Mutating a nanobody against a Brassicaceae pectinesterase inhibitor domain

The surface this nanobody covers is almost entirely helical, and it mixes hydrophobic side chains, exposed glycines and charges of both signs. The target is a pectinesterase inhibitor domain-containing protein from Brassicaceae, possibly just one domain of it.

Target: MKGLASISLDATTKKFNVTLTYYISVLKNVRGRVDFERYGTCIEEYGAAVDRFLPAVKADLKAKKYPEAMSEMKDVVAKPGYCEDQFAGESPVTARNKAVHDIADMTADIIKTL

Starting nanobody: DVQLQESGGGSVQAGGSLTLSCTASGLTFGGYSLGWYRQAPGKERELIATIFRGGRPVYKDSVQGRFIITRDNTGDNTKSTVTLQMNRLKPEDTAVYYCNTFDRATARMTWGQGTRVTVSS

A model of the two together, with the target as the first chain:
């Protein structure tokens, strides 16, 4: 039976994947250096979460390594902000990044209770 | 300055395979995207595939599943080699293929001289 942290982590992982897929689709059609750099950064940050940090959180929660899981989860929580920062206050993706941040932050809050 | 050296172009029958290679040197630390664009006669140059420093590829839909981009970085991150394996080639893939890099430290997109790929029916 999955605990609350595992359920929340799965939802966060799904949200990261969906959002990453969206940024990839946008990048395919950008024409300028600035947008290529912006969305490219978003893809790298969200991709790192999907490929490396979220799987590590999952493995560490299963192993009951809670300090390690929390450290990795803090890295995950930061990724949407790194993407958002590339737009220098003119982001067309603020709502997307906030939604991902908020669910990741909730997962971090749950892990903190363990 | 970034320098790009391409190889692997040529002529092949439809259904065949070719491998393009590009070595980028002079990259600044923190390496960015390396990729391939192509330009067919009378068409705009289009992104075919790019690969980010972390190894994540992005493909144009028309080549997804047929082309495979891979990247091999040196230990000091000043050189990278990107490879485009092109399988099940079609006459529509005939174009000049350009290696490309974006270097965020210098804010420059750099292009190779291009390598011609011809696919005969």

The structures and binding effects here are all computed, so treat them as plausible estimates and not as measurements. Numbering runs sequentially along each chain, with no antibody scheme. Each step mutates the parent, meaning the best design so far. The starting nanobody has no reliably predicted position on the target.

Step 1. Ser33Pro + Arg56His gives a predicted interface worse than the parent's. The mutations put a rigid proline in CDR1 and remove a positive charge from CDR2. Neither design docks reliably, so contacts cannot explain the drop.

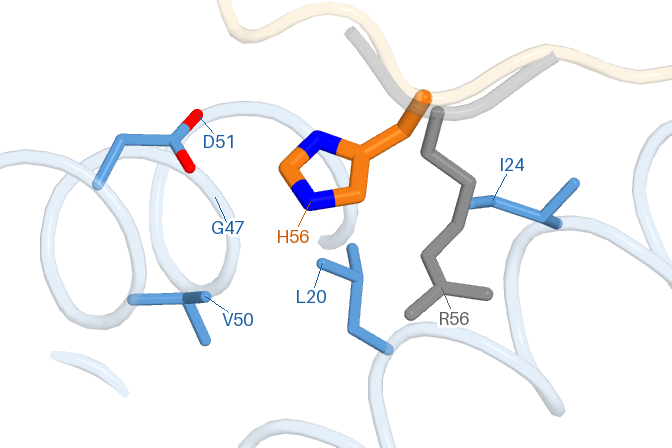
Arg56His near target Leu20, Ile24 and Asp51, with the old binder laid onto the new pose; old side chains are gray, new ones orange and target residues blue. These views use one predicted model apiece and draw its polar contacts as dashes; the text counts only contacts that most of the models share.

Step 2. The binder takes Thr50Val + Val58His, and its modelled grip stays about as it was. One CDR2 position loses a hydroxyl while another becomes polar, but the placement remains too uncertain to interpret.

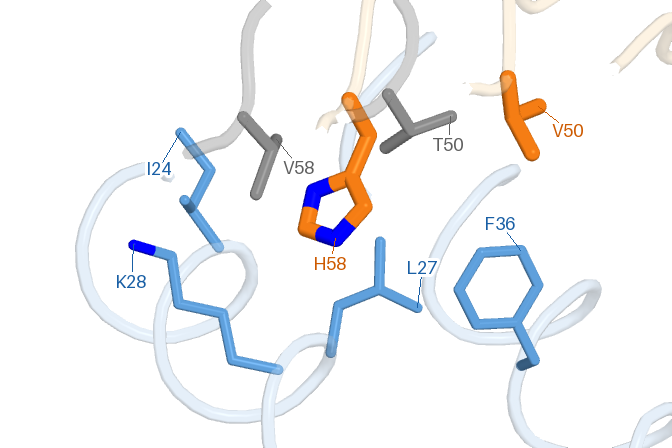
Thr50Val + Val58His with target Ile24, Leu27, Lys28 and Phe36.

Step 3. Thr50Ile + Arg56His performs worse than the parent in the prediction. There is still no dependable pose. Both setbacks share Arg56His, which makes it a suspect, although it never appears alone.

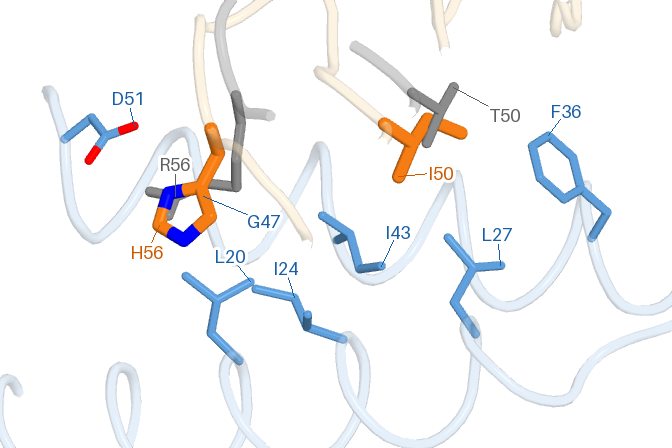
Thr50Ile + Arg56His with target Leu20, Ile24, Phe36 and Asp51.

Step 4. With Arg104Phe + Ala107Lys, predicted binding improves, and this becomes the parent. A definite pose emerges. In CDR3, Phe104 lies against target Gly40 and Thr41, while Lys107 makes a backbone hydrogen bond to target Arg33 and another hydrogen bond to target Gln86. An exposed glycine leaves room for a flat ring, which may favor Phe104, but the two mutations share the credit.

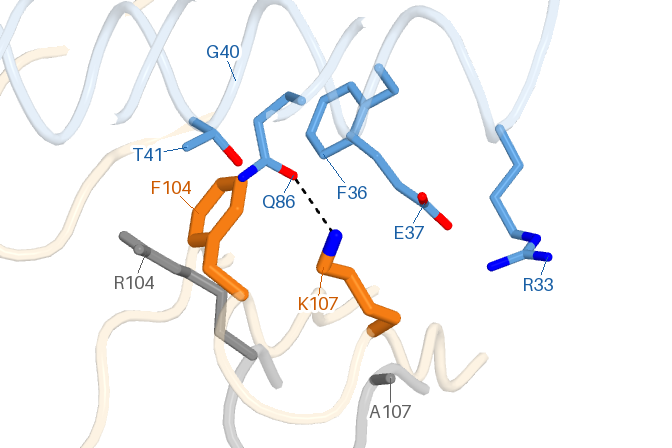
Arg104Phe + Ala107Lys with target Arg33, Gly40, Thr41 and Gln86, the old binder laid onto the new pose.

Step 5. Under Phe52Tyr + Phe104Ile, the interface is expected to become much weaker. In the parent, Phe52 of CDR2 rests on target Leu27, Gly40 and Ile43, so both rings flank the same glycine. The variant has no trustworthy pose. An added hydroxyl on a greasy patch or the loss of a flat ring could each be responsible.

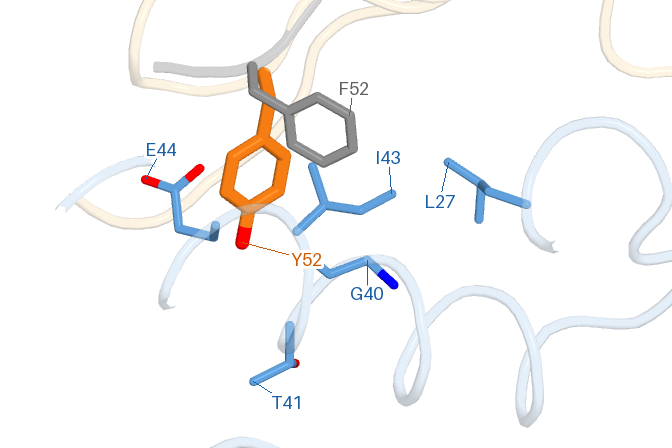
Phe52Tyr with target Leu27, Gly40 and Ile43, the variant laid onto the earlier pose.

Step 6. For Met109Ile, estimated affinity is lower than the parent's. Met109 in CDR3 touches target Arg33 and Phe36, whereas isoleucine keeps only Arg33. The shorter, branched side chain apparently gives up packing and offers nothing in exchange.

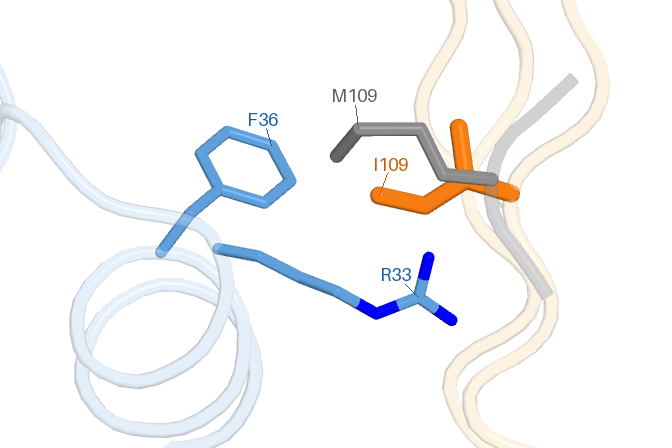
Met109Ile with target Arg33 and Phe36.

Step 7. Lys107Trp yields a far poorer computed interface. The parent's hydrogen bonds to target Arg33 and Gln86 give way to an uncertain pose. A bulky indole probably fits this polar edge badly compared with a slender, flexible lysine.

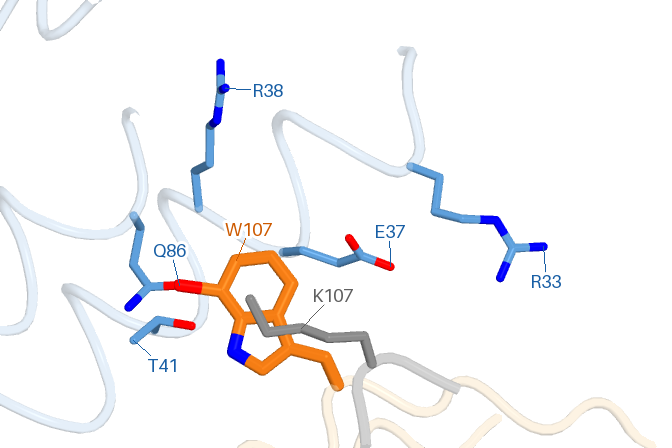
Lys107Trp with target Arg33, Glu37 and Gln86.

Step 8. Arg53Tyr + Phe104Tyr loosens the predicted grip. Arg53 in CDR2 forms a salt bridge with target Glu44, though it also sits near the like charge of target Arg52. Tyr53 instead leans on that arginine, and Tyr104 moves from target Gly40 and Thr41 to Glu44 and Ala48 as the pose shifts.

The binder gains contacts from Ser33 and Phe102 to target Glu44, and from Leu47 to target Leu27. However, Phe52 leaves target Leu27 and Gly40, and Arg56 leaves target Leu20. Those losses seem to outweigh the gains, whichever tyrosine causes them.

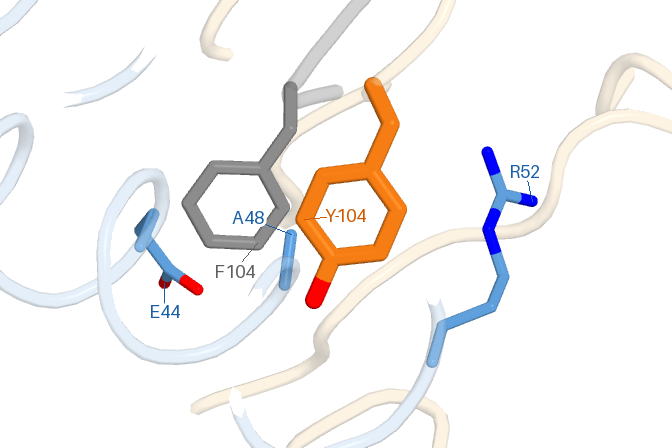
Phe104Tyr with target Glu44, Ala48 and Arg52, the old binder laid onto the new pose.

Step 9. The Ser33Asn variant fares far worse than the parent in the model. Ser33 only grazes target Phe36, yet asparagine leaves the binder without a settled pose. So light a contact does not explain the loss, though there may be little room for a larger residue.

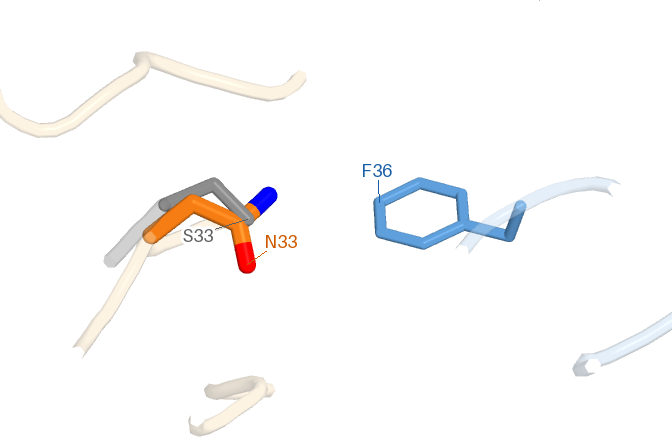
Ser33Asn with target Phe36.

Step 10. With Phe52Val, computed binding weakens sharply. The complex no longer docks convincingly. Valine is hydrophobic too, but presumably too small to span target Leu27, Gly40 and Ile43 as the ring does.

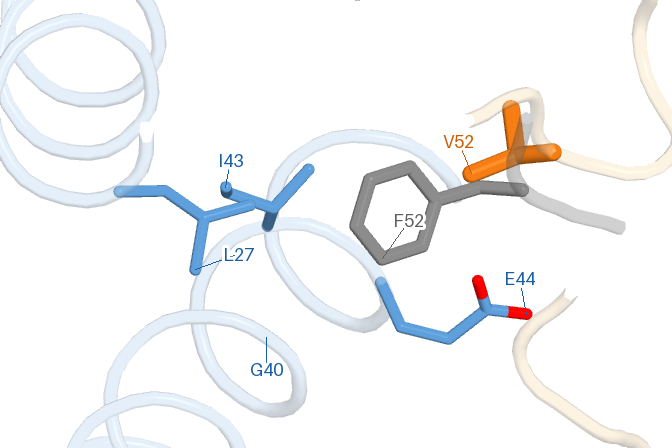
Phe52Val with target Leu27, Gly40 and Ile43, the variant laid onto the earlier pose.

Step 11. Under Gly31Ser, the modelled interface becomes stronger, and the mutation is kept. Gly31 in CDR1 hardly reaches target Glu44, while serine both packs against it and hydrogen-bonds to it. A small hydroxyl is a natural partner for a carboxylate.

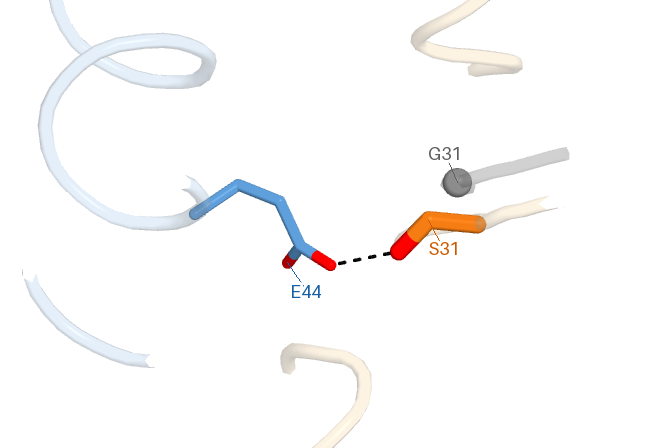
Gly31Ser with target Glu44.

Step 12. Arg53Ser + Tyr59His has a higher estimated affinity than the parent, and both mutations carry forward. In this parent, Arg53 sits near target Arg52 without its earlier salt bridge. Ser53 removes that repulsion and hydrogen-bonds to target Glu44 through both backbone and side chain. CDR2 position 59 just brushes target Lys28 before and after, so serine is the likelier contributor, though it is not tested alone.

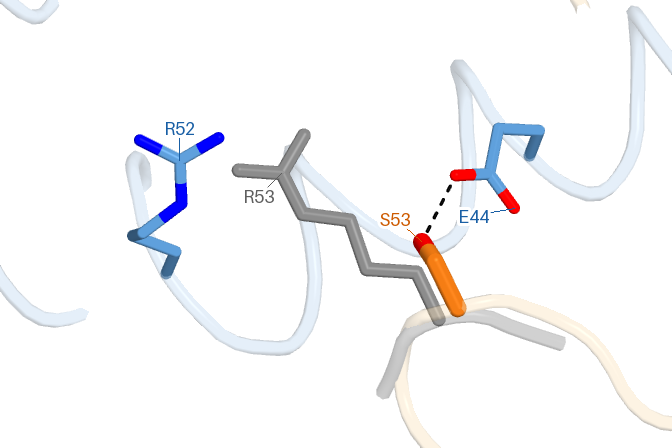
Arg53Ser with target Glu44 and Arg52.

Step 13. Ser33Gly gives a predicted interface about equal to the parent's, so the parent stays. The faint contact with target Phe36 disappears at no evident cost. Alongside step 9, this suggests that smallness matters more here than the hydroxyl.

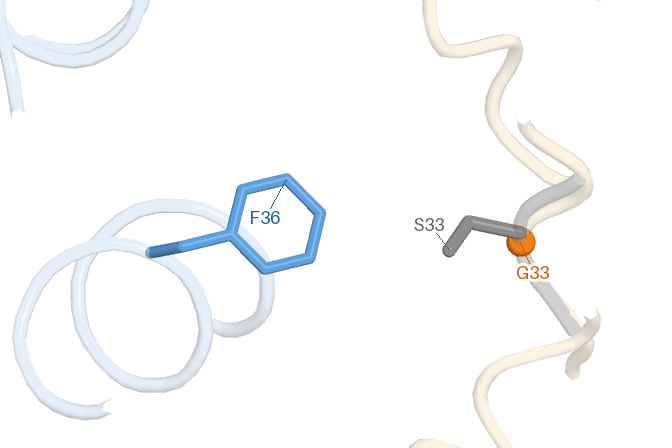
Ser33Gly with target Phe36.

Step 14. Ser33Gly + Phe52Met greatly loosens the computed grip. Met52 touches target Ile43 and Glu44 but gives up Leu27 and Gly40, Gly33 makes no steady contact, and the binder's Ser31 loses its hold on target Glu44. Since Ser33Gly alone is neutral, methionine is the probable cause: a flexible chain seems a poor substitute for the broad ring.

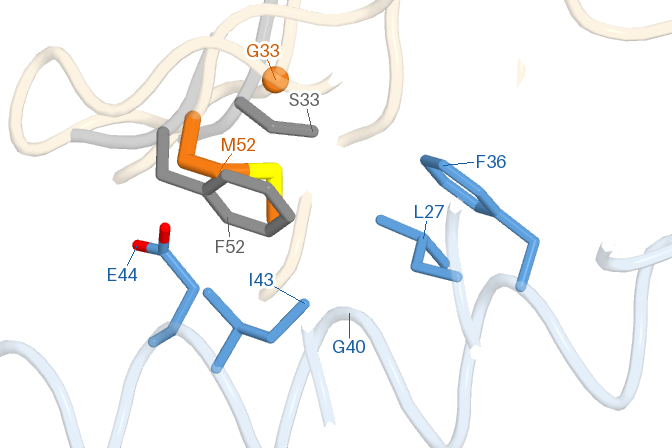
Ser33Gly + Phe52Met with target Leu27, Phe36, Gly40, Ile43 and Glu44.

Step 15. Val58Met outperforms the parent in the prediction and replaces it. Both side chains at this CDR2 position contact target Ile24, Leu27 and Lys28, and the binder's Arg56 now also packs against target Ile24. The longer methionine may fill the patch more snugly, although its own partners are unchanged.

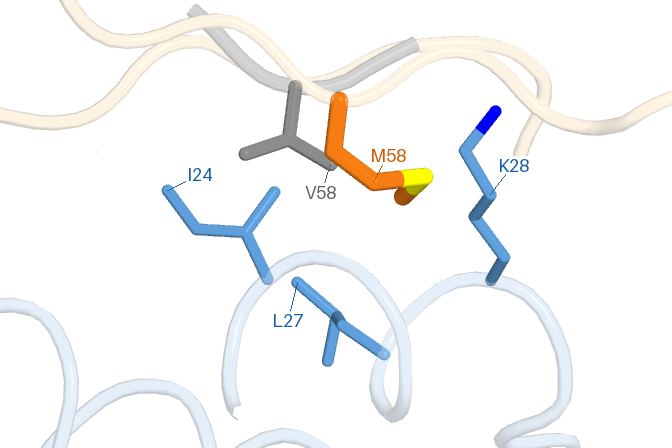
Val58Met with target Ile24, Leu27 and Lys28.

Step 16. With Arg56Asp, predicted binding falls steeply. Arg56 lays its long chain across target Leu20 and Ile24 and forms a salt bridge with target Asp51. Aspartate is short and would face a like charge, which may be why no reliable pose survives. Histidine in steps 1 and 3 also lacks arginine's reach and dependable charge.

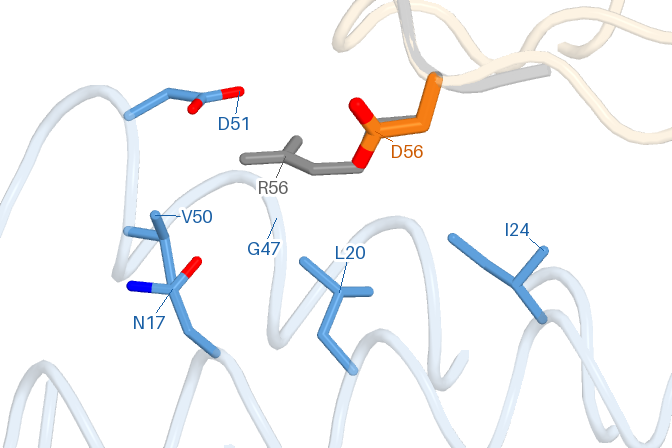
Arg56Asp with target Leu20, Ile24 and Asp51, the variant laid onto the earlier pose.

Step 17. Under His59Tyr + Met109Glu, the interface is expected to be neither stronger nor weaker, and the parent is retained. His59, which by now makes a backbone hydrogen bond to target Lys28, becomes a tyrosine that only skims it. Glu109 trades packing on target Arg33 and Phe36 for a salt bridge to Arg33. The binder's Phe102 picks up target Arg33, and Phe104 picks up target Phe36. Unlike in step 6, the losses appear to be repaid.

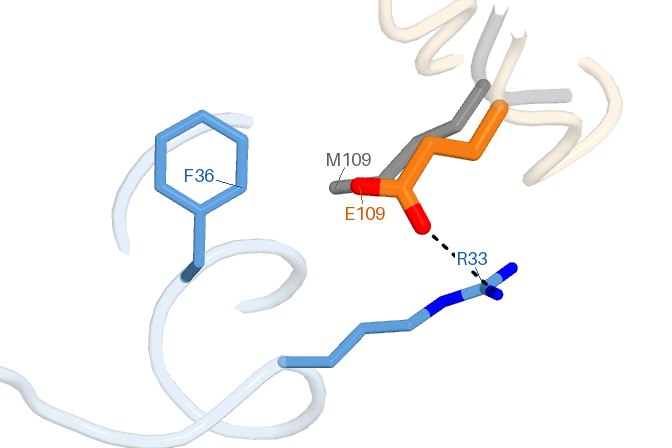
Met109Glu with target Arg33 and Phe36.

Step 18. The affinity estimated for Phe104Leu is below the parent's. Phe104 now covers target Gly40, Thr41 and Glu44, and leucine misses Thr41. A new contact between the binder's Lys107 and target Glu37 does not seem to make up for the smaller footprint.

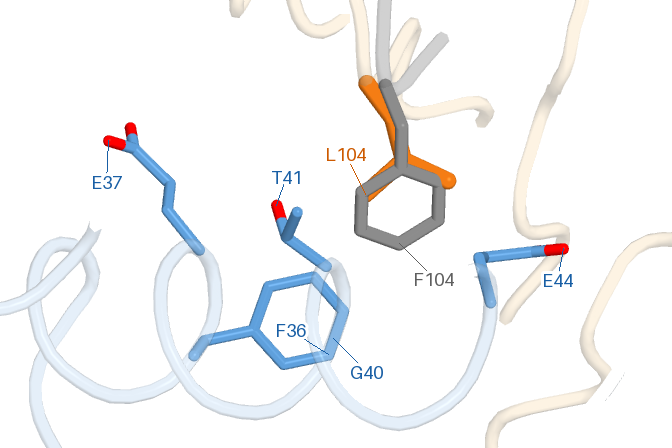
Phe104Leu with target Glu37, Gly40, Thr41 and Glu44.

Step 19. Phe52Asp + Phe102Leu produces a far worse predicted interface. In the parent, Phe52 covers target Leu27, Gly40, Ile43 and Glu44, and Phe102 in CDR3 lies on target Phe36 and Glu37. The variant cannot be placed with confidence. Aspartate looks ill-suited to a hydrophobic patch beside a glutamate, but the leucine's share is unknown.

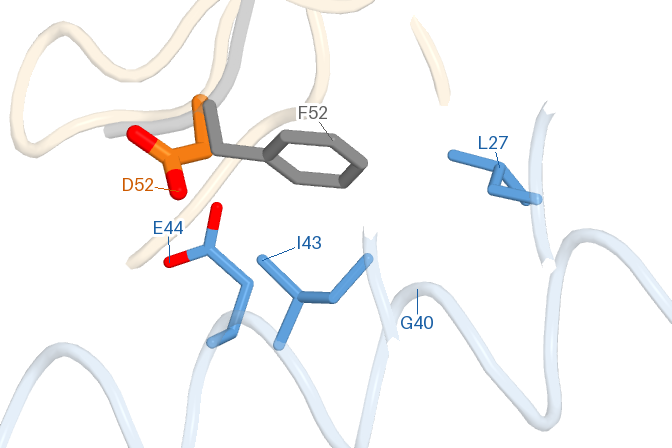
Phe52Asp with target Leu27, Gly40, Ile43 and Glu44, the variant laid onto the earlier pose.

The best design overall comes from step 15 and carries Gly31Ser + Arg53Ser + Val58Met + Tyr59His + Arg104Phe + Ala107Lys. It is predicted to bind far better than the starting nanobody, with a confidently modelled interface.

Final nanobody: DVQLQESGGGSVQAGGSLTLSCTASGLTFGSYSLGWYRQAPGKERELIATIFSGGRPMHKDSVQGRFIITRDNTGDNTKSTVTLQMNRLKPEDTAVYYCNTFDFATKRMTWGQGTRVTVSS

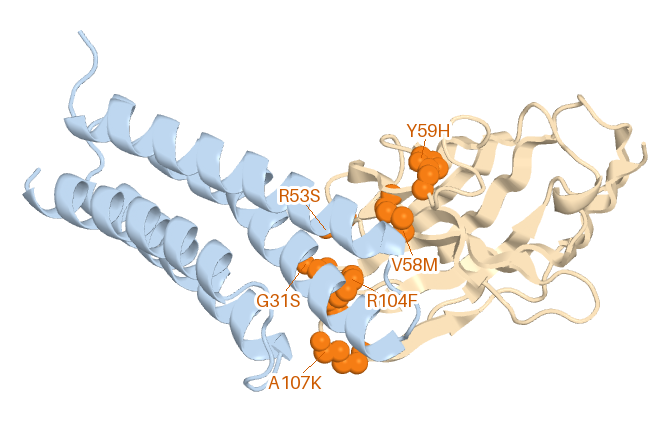
The final complex, with the target pale blue, the binder pale orange and side chains that differ from the start as orange spheres.

So what does this target want? The predictions favor phenylalanines at binder positions 52 and 104, flanking target Gly40, with Phe52 extending onto target Leu27 and Ile43. They favor small hydrogen-bonding serines at 31 and 53 beside target Glu44, methionine at 58 over target Ile24 and Leu27, and arginine at 56 reaching target Asp51.

Around target Arg33, they favor a flexible, polar lysine at 107 and methionine at 109, where glutamate may also serve. In the final model, target Phe36 is covered by the binder's Leu47, Thr50, Phe102 and Met109. Target Lys28 is held by the binder's His59 and framework residues Lys60, Asp61 and Gln64, though these framework contacts are untested.

The predictions argue against replacing the ring at 52 or 104, anything larger than serine at 33, a negative charge at 56, tryptophan at 107 and isoleucine at 109.